The starting design is a nanobody (VHH) modelled against the glycine cleavage system H protein of Escherichia coli, which it holds mainly through CDR1 and CDR3.

Target: MSNVPAELKYSKEHEWLRKEADGTYTVGITEHAQELLGDMVFVDLPEVGATVSAGDDCAVAESVKAASDIYAPVSGEIVAVNDALSDSPELVNSEPYAGGWIFKIKASDESELESLLDATAYEALLEDE

Starting nanobody: QVQLQESGGGLVQAGGSLRLSCAASGFIFRRHAMGWYRQAPGKEREFVAWITVDGDTDYADSVKGRFTISRDNAKNTVYLQMNSLKPEDTAVYYCARERRRFGDISLYWGQGTQVTVSS

The two are predicted to dock like this:
Amino acid sequence: MSNVPAELKYSKEHEWLRKEADGTYTVGITEHAQELLGDMVFVDLPEVGATVSAGDDCAVAESVKAASDIYAPVSGEIVAVNDALSDSPELVNSEPYAGGWIFKIKASDESELESLLDATAYEALLEDE
Amino acid sequence: QVQLQESGGGLVQAGGSLRLSCAASGFIFRRHAMGWYRQAPGKEREFVAWITVDGDTDYADSVKGRFTISRDNAKNTVYLQMNSLKPEDTAVYYCARERRRFGDISLYWGQGTQVTVSS
Repeated sequence: MSNVPAELKYSKEHEWLRKEADGTYTVGITEHAQELLGDMVFVDLPEVGATVSAGDDCAVAESVKAASDIYAPVSGEIVAVNDALSDSPELVNSEPYAGGWIFKIKASDESELESLLDATAYEALLEDE
Repeated sequence: QVQLQESGGGLVQAGGSLRLSCAASGFIFRRHAMGWYRQAPGKEREFVAWITVDGDTDYADSVKGRFTISRDNAKNTVYLQMNSLKPEDTAVYYCARERRRFGDISLYWGQGTQVTVSS
């Protein structure tokens, strides 16, 4: 089964969110999500400077057998993208919570974090699938 | 959130024309293929037209030569130009976008717009 780090927040759509020291949030897809997709071949990254609302899809993860839209877990501005994924999309498979991060967002409404799942609630969601 | 809003439906006489519009939000429009489906009363929803990100199109046989799908990436809008309308074109028309979920493929739908073709 997938690793579900205790310190992260999770969406029901299998995105994780980590608060960084500078107050921005790093977003990626979970170990479970990359297992469902299989070997990653391409990540269609959002544009830095784009404004998104929670629940907007803003990126695509594409594997050898499937693709999935990636949703913004919170509203805000995209402030960074992981350019390493252009050459090394397999980082999403091998390091989903580390080198496989996808984008960073400056949240516009911090209260939206209260709607996200903690690790225990996310693990419960996975057991129901 | 992904939202699709259709407009432009109405009542038209056979042989007439209508142009449907679908305003899209909650995603990067230019990166997604879009389409139209329709559902007549008591029938299953059926494919009408599809347009890819590169502008390639596909049509149901029943509408080829009469309907034209197009897109305007600057306005986040997809259109369906319907010419030479027939009574059998009467249906609710739905804008659609592919929904890709970890190997499952389904569709996002709009609310629909009614097209009624009278003789």

Every structure and binding effect described here is computed, and none is measured. Numbering is sequential along each chain, with no antibody scheme applied.

Much of the site is acidic, and the binder meets it with arginines. In CDR1, Arg30 pairs with target Glu47 and Arg31 with target Asp44. In CDR3, Arg97 bridges target Asp57 and Asp69, Arg100 also pairs with Asp69, and Arg101 pairs with target Glu13. Binder Phe102 sits in a largely nonpolar pocket formed by the target's His14, Ala33, Leu36, Leu37 and Ser68. Mutations always refer to the binder, and each mutant is built on and compared with the best design so far, the baseline.

With p.His32Lys/p.Asp104Glu, predicted affinity is about unchanged, and the baseline stays. Binder His32 in CDR1 only grazes target Asp57 and Asp69, while Asp104 in CDR3 has no lasting contact. The mutant cannot be placed reliably, so whether the lysine reaches those aspartates is unknown.

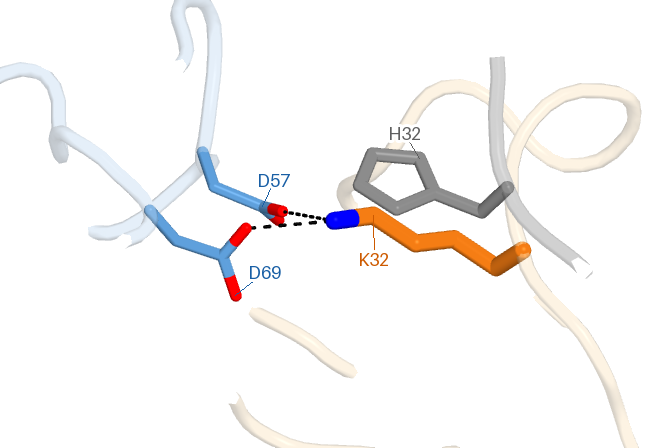
p.His32Lys near target Asp57 and Asp69, with the old side chain in gray, the new one in orange and target residues in blue. Here and below, any dashes link polar atoms that lie close in one sampled model; some don't hold up in repeat predictions, and the text doesn't count them.

The mutant p.Phe27Gln/p.Phe102Tyr/p.Tyr108Trp gives a large predicted gain and becomes the baseline. In CDR1, where Phe27 hardly met the target, Gln27 lies against target Ala50, Val52 and Cys58 and hydrogen-bonds to the backbone of Thr51. Binder Tyr102 keeps the pocket and adds hydrogen bonds to the target's Glu13 backbone, Ala67 and Ser68. At the end of CDR3, Trp108 trades a hydrogen bond to target Tyr71 for packing against it. This mutant alone cannot show which mutation matters.

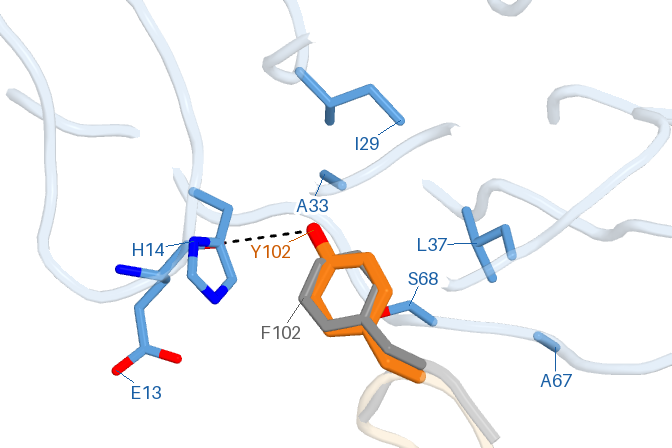
p.Phe102Tyr among target Glu13, His14, Ala33, Leu37 and Ser68.

On introducing p.Gln27Phe/p.Tyr102Phe, the modelled interface deteriorates sharply. The glutamine's contacts go, along with packing by the neighbouring binder Ile28. Phe102 still fills the pocket but has no hydroxyl to offer the backbone of target Glu13. Since Trp108 remains, it is evidently not enough to sustain the earlier gain.

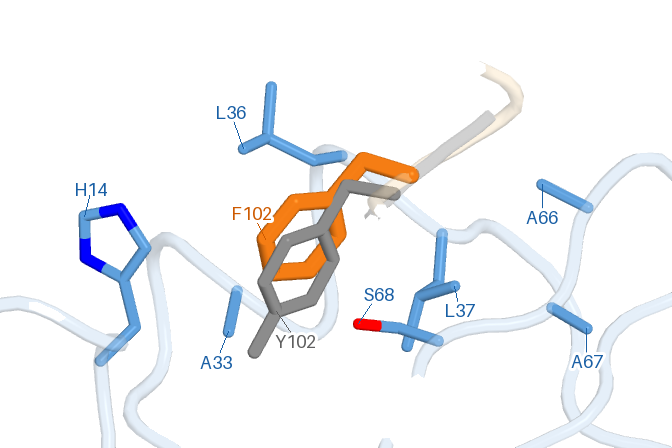
p.Tyr102Phe with target His14, Ala33, Leu36 and Leu37.

The pair p.His32Leu/p.Tyr102Phe is computed to be unfavorable. In this baseline, binder His32 hydrogen-bonds to target Asp69, which a leucine side chain cannot do. Phe102 again gives up the bonds to target Glu13 and Ser68, so either mutation could be responsible.

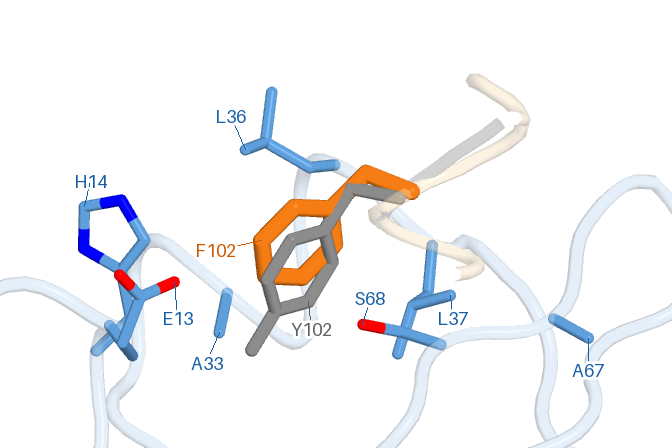
p.Tyr102Phe beside target Glu13, His14, Ala67 and Ser68.

Alone, p.Gln27Phe leaves predicted affinity about level, and the baseline keeps its glutamine. Contacts made by binder Gln27 and Ile28 disappear, apparently offset as Gln1, Gly26 and Arg30 regain their bonds to target Asp56, Asp57 and Glu47, respectively. The same reversion gives a large predicted loss when Phe102 accompanies it, which points to Tyr102 as the important residue.

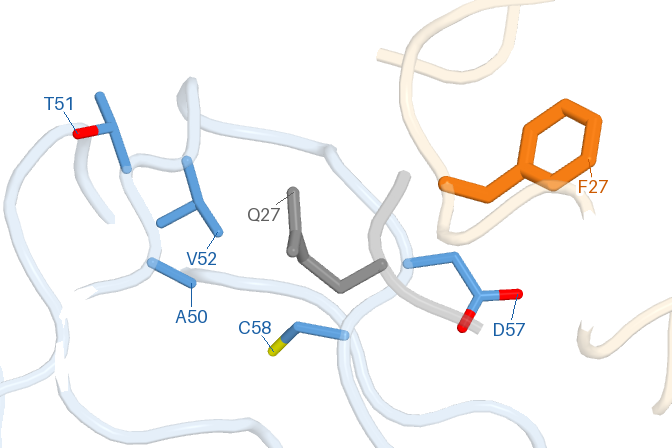
p.Gln27Phe near target Ala50, Thr51, Val52, Asp57 and Cys58.

With p.Gln27Phe/p.Arg100Tyr, predicted affinity increases, and both mutations are carried forward. Binder position 100 gives up its salt bridge to target Asp69 but keeps its main-chain bonds there, and the new ring rests on target Ala67 and Ser68. Because the change at 27 is neutral alone, the tyrosine probably supplies the gain, perhaps by covering this strand better than a flexible arginine.

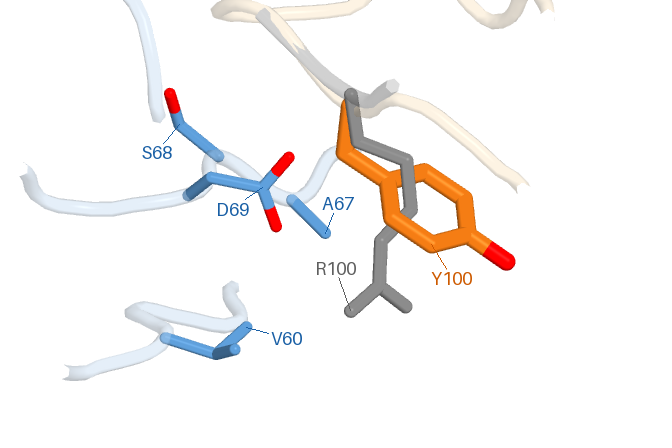
p.Arg100Tyr with target Val60, Ala67, Ser68 and Asp69.

Next, p.Arg99His produces a large predicted loss. In CDR3, Arg99 only brushes target Asp69 and Tyr71, and the mutant has no dependable placement. The direct contacts do not explain this result.

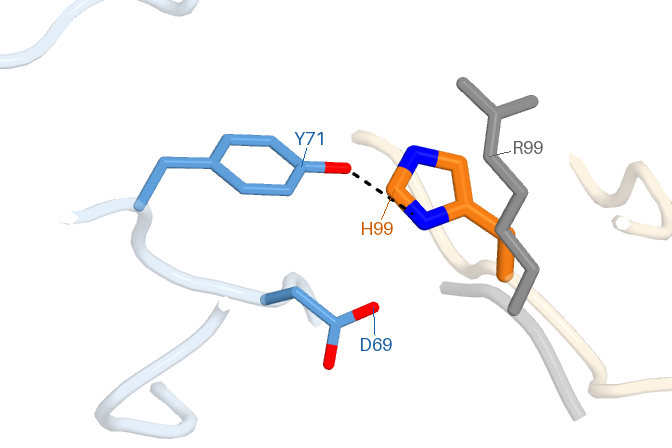
p.Arg99His near target Asp69 and Tyr71.

For p.Gly26Thr/p.Arg97Asn/p.Tyr102Leu, predicted affinity decreases steeply. No trustworthy complex emerges, so only the old contacts offer clues. Binder Gly26 bonds backbone to backbone with target Asp57, Arg97 supplies a charge that asparagine lacks, and Tyr102 fills the pocket with an aromatic ring. Any of these changes could be costly.

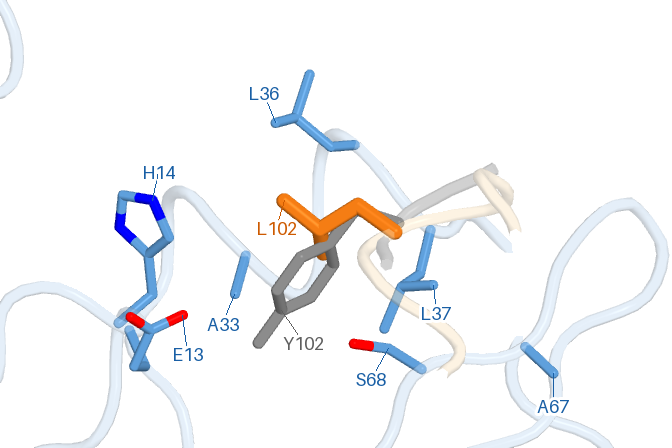
p.Tyr102Leu among target His14, Ala33, Leu36 and Leu37.

The combination p.Ile28Val/p.Arg97Lys is computed to be strongly unfavorable. Lys97 still pairs with target Asp57 and Asp69, and Val28 contacts target Asp57 and Cys58, but binder Gly26 and Arg31 lose their hydrogen bonds to the target backbone. A shifted CDR1 or the absence of arginine's broad guanidinium group may be the cause. Keeping the salt bridges is not sufficient here.

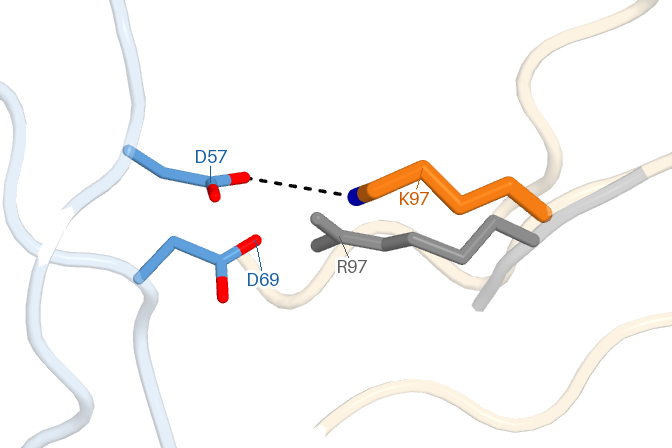
p.Arg97Lys with target Asp57 and Asp69.

With p.Ile28Thr/p.Arg31Leu, the modelled interface deteriorates greatly, and the binder's position becomes uncertain. Ile28 has only marginal contacts, whereas Arg31 forms a salt bridge with target Asp44 and bonds to the backbone of Leu45. Leucine's side chain can do neither, making it the likelier cause, though it is not tested alone.

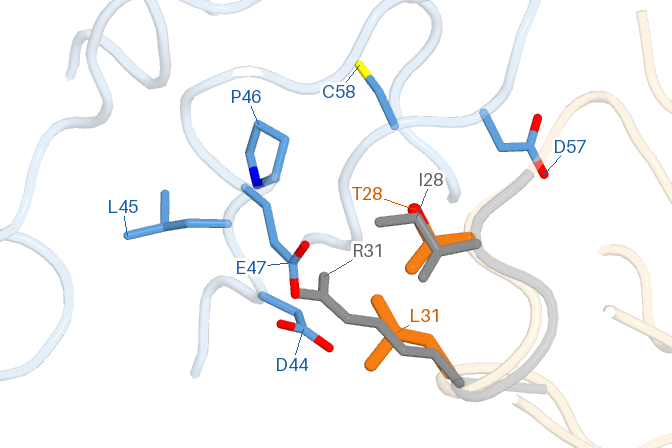
p.Ile28Thr/p.Arg31Leu near target Asp44, Leu45, Pro46, Glu47, Asp57 and Cys58.

Introducing p.Arg99Ile/p.Tyr102Thr brings a large predicted loss, with no reliable model of the complex. Threonine is probably too short to span the target pocket from His14 to Leu37. However, the mutant also removes binder Arg99, whose replacement by histidine is damaging by itself.

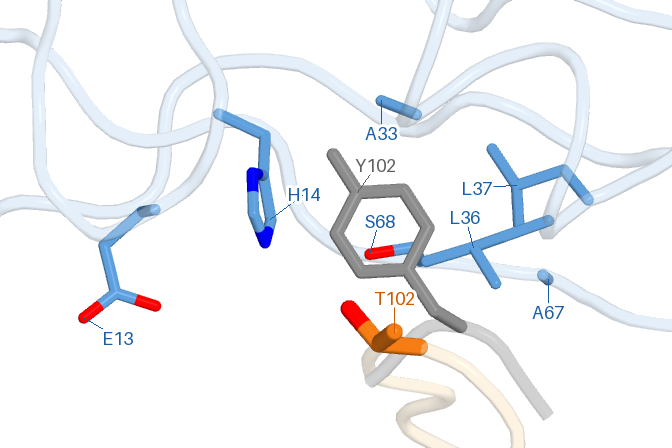
p.Tyr102Thr with target His14, Ala33, Leu36, Leu37 and Ser68.

For p.Gly26Arg/p.Trp108Phe, predicted affinity decreases greatly. Arg26 lies against target Asp56 without forming a salt bridge, and the main-chain bond to target Asp57 is lost. Meanwhile, the smaller Phe108 scarcely reaches target Tyr71. Their effects cannot be separated, but extra positive charge near an acid clearly does not guarantee a pairing.

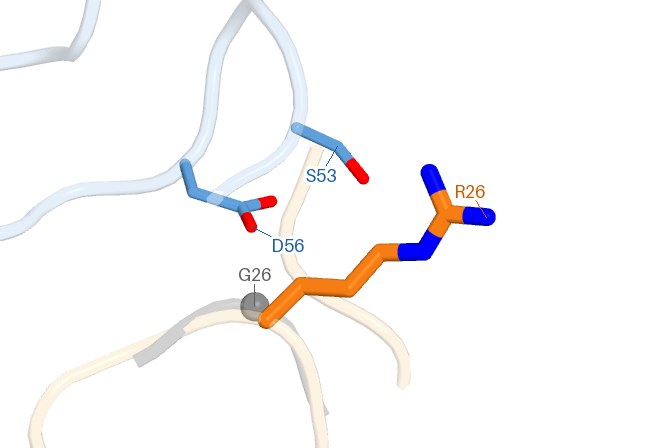
p.Gly26Arg beside target Ser53 and Asp56.

The mutant p.Gly26His/p.Tyr100Asn is computed to be unfavorable. His26 preserves the backbone bond to target Asp57 and adds contact with Asp56. Asn100 keeps its main-chain bonds but loses the ring's packing on target Ala67 and Ser68, and binder Trp108 comes away from target Tyr71. The lost packing plausibly outweighs the additions.

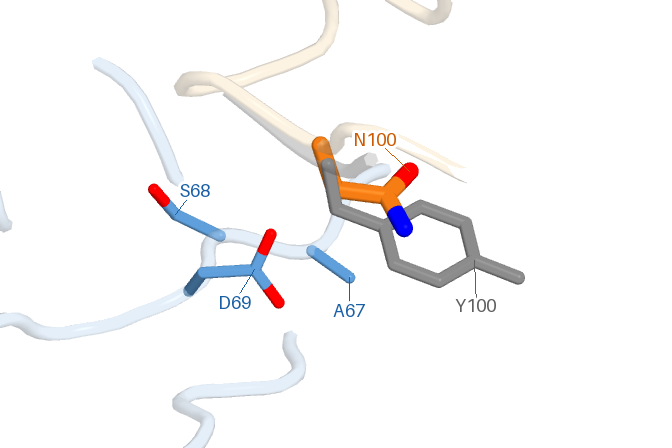
p.Tyr100Asn with target Ala67, Ser68 and Asp69.

Under p.His32Leu/p.Tyr100Arg, the modelled interface deteriorates severely, and no clear binding arrangement is found. The mutant removes the ring from target Ala67 and Ser68 and puts a nonpolar side chain at a position close to target Asp57 and Asp69. Both may contribute.

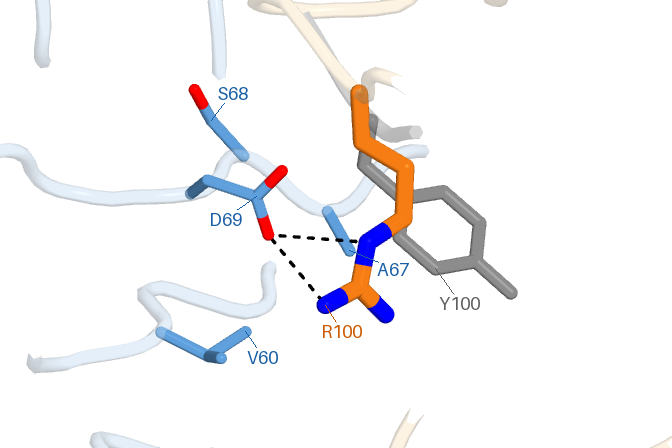
p.Tyr100Arg near target Val60, Ala67, Ser68 and Asp69.

The single mutation p.Arg30Asn gives a predicted loss. The salt bridge to target Glu47 disappears, and the shorter, neutral asparagine finds no stable partner. This suggests that the charge pair makes a real contribution in the model.

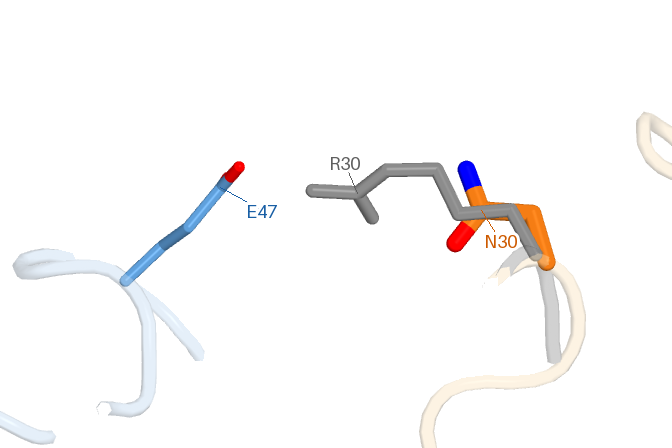
p.Arg30Asn with target Glu47.

With p.Arg101Trp, the modelled interface improves, and this becomes the baseline. Arg101 has a salt bridge to target Glu13 and hydrogen bonds to Glu13, Ser68 and Asp69. Tryptophan gives these up and lies against target Glu13, His14 and Tyr71. A broad ring may gain more by burying this surface than arginine gains from polar bonds that compete with water.

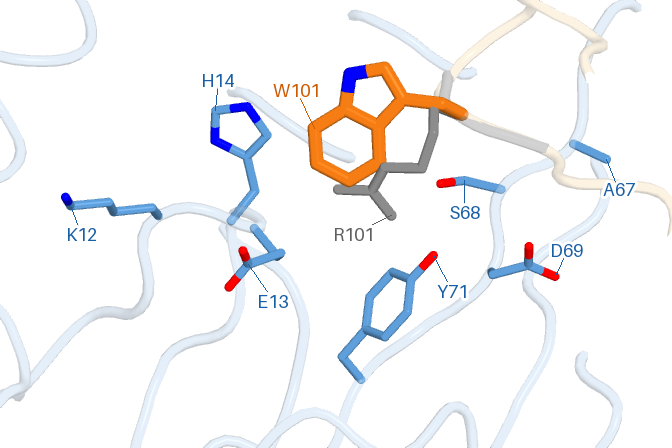
p.Arg101Trp among target Glu13, His14, Ser68, Asp69 and Tyr71.

Adding p.His32Arg increases predicted affinity, and the mutation is kept. Where histidine only skims target Asp57 and Asp69, arginine forms salt bridges with both, alongside binder Arg97. Reach and guanidinium geometry may matter as well as charge, since lysine here brings no gain, although that test includes another mutation and uses an earlier baseline.

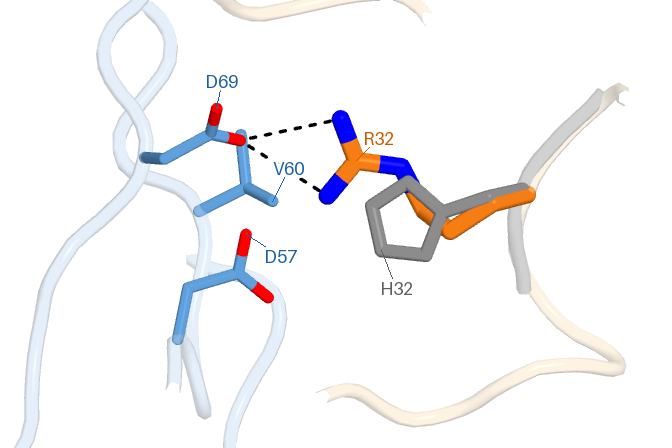
p.His32Arg with target Asp57, Val60 and Asp69.

By itself, p.Tyr100Arg is computed to be unfavorable. Arginine restores the salt bridge to target Asp69 and touches Val60, but loses packing against Ser68 and Asp69. This isolates binder position 100 and supports the inference that covering the strand is worth more than another charge pair.

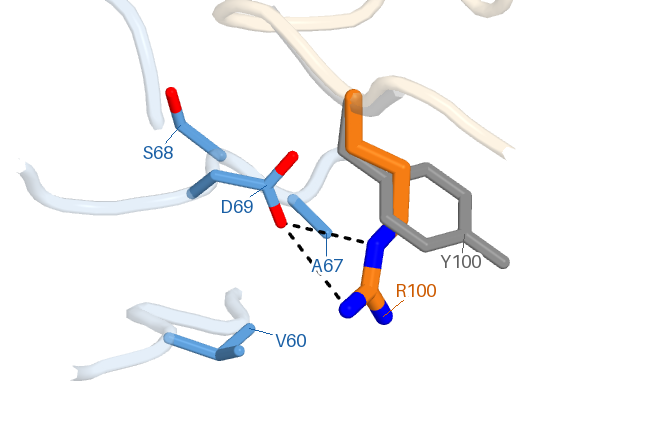
p.Tyr100Arg beside target Val60, Ala67, Ser68 and Asp69.

The mutation p.Arg30Lys makes no appreciable difference to predicted affinity, so the baseline retains arginine. Lysine maintains the salt bridge to target Glu47. Together with the asparagine result, this suggests that positive charge is the main requirement here.

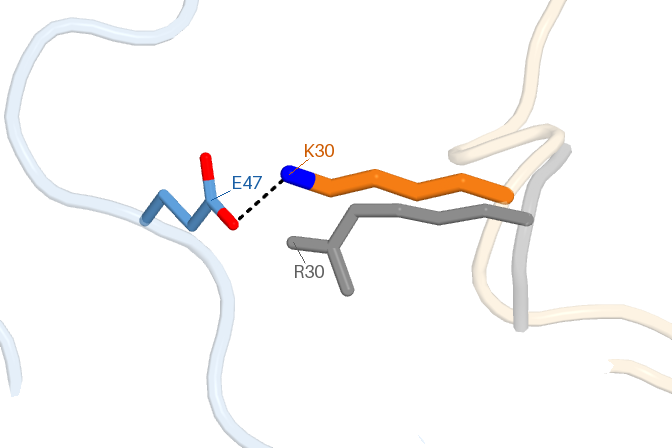
p.Arg30Lys with target Glu47.

The best design overall is p.His32Arg/p.Arg100Tyr/p.Arg101Trp/p.Phe102Tyr/p.Tyr108Trp. It shows a large predicted gain over the start, and its interface is modelled with confidence.

Final nanobody: QVQLQESGGGLVQAGGSLRLSCAASGFIFRRRAMGWYRQAPGKEREFVAWITVDGDTDYADSVKGRFTISRDNAKNTVYLQMNSLKPEDTAVYYCARERYWYGDISLWWGQGTQVTVSS

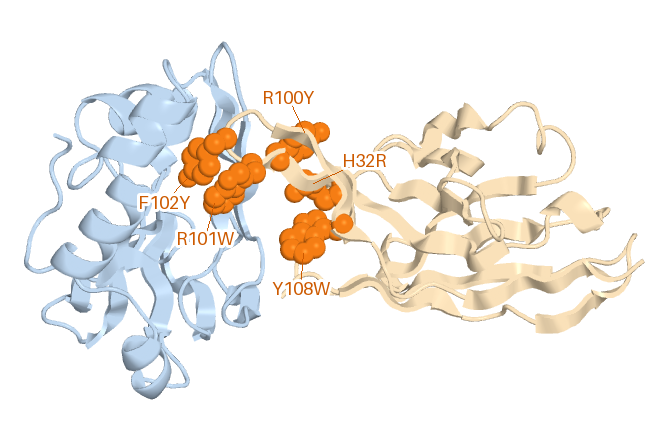
The whole final complex, with the target in pale blue, the binder in pale orange and side chains that differ from the start as orange spheres.

Against this target, the predictions favor an aromatic CDR3 supported by well-placed positive charges. Binder position 102 does best with tyrosine in the target's His14, Ala33, Leu36 and Leu37 pocket, although its hydrogen bond to Glu13 comes and goes and may not be the whole reason. Tyrosine at 100 covers the target strand from Ala67 to Asp69, and tryptophan at 101 covers target Glu13, His14 and Tyr71, each preferred to a salt-bridging arginine. Binder Trp108 also rests on Tyr71, but its own benefit is never isolated.

For the acidic patches, the models favor binder arginines at 32 and 97 facing target Asp57 and Asp69, arginine at 31 facing Asp44 and Glu47, and arginine or lysine at 30 facing Glu47. The evidence for 31 and 97 comes only from combined mutations. Binder position 27 accepts phenylalanine or glutamine. The predictions argue against shrinking the CDR3 aromatics, neutralizing these basic residues, disturbing the backbone bond from Gly26 to target Asp57, or replacing binder Arg99 just because it makes little contact.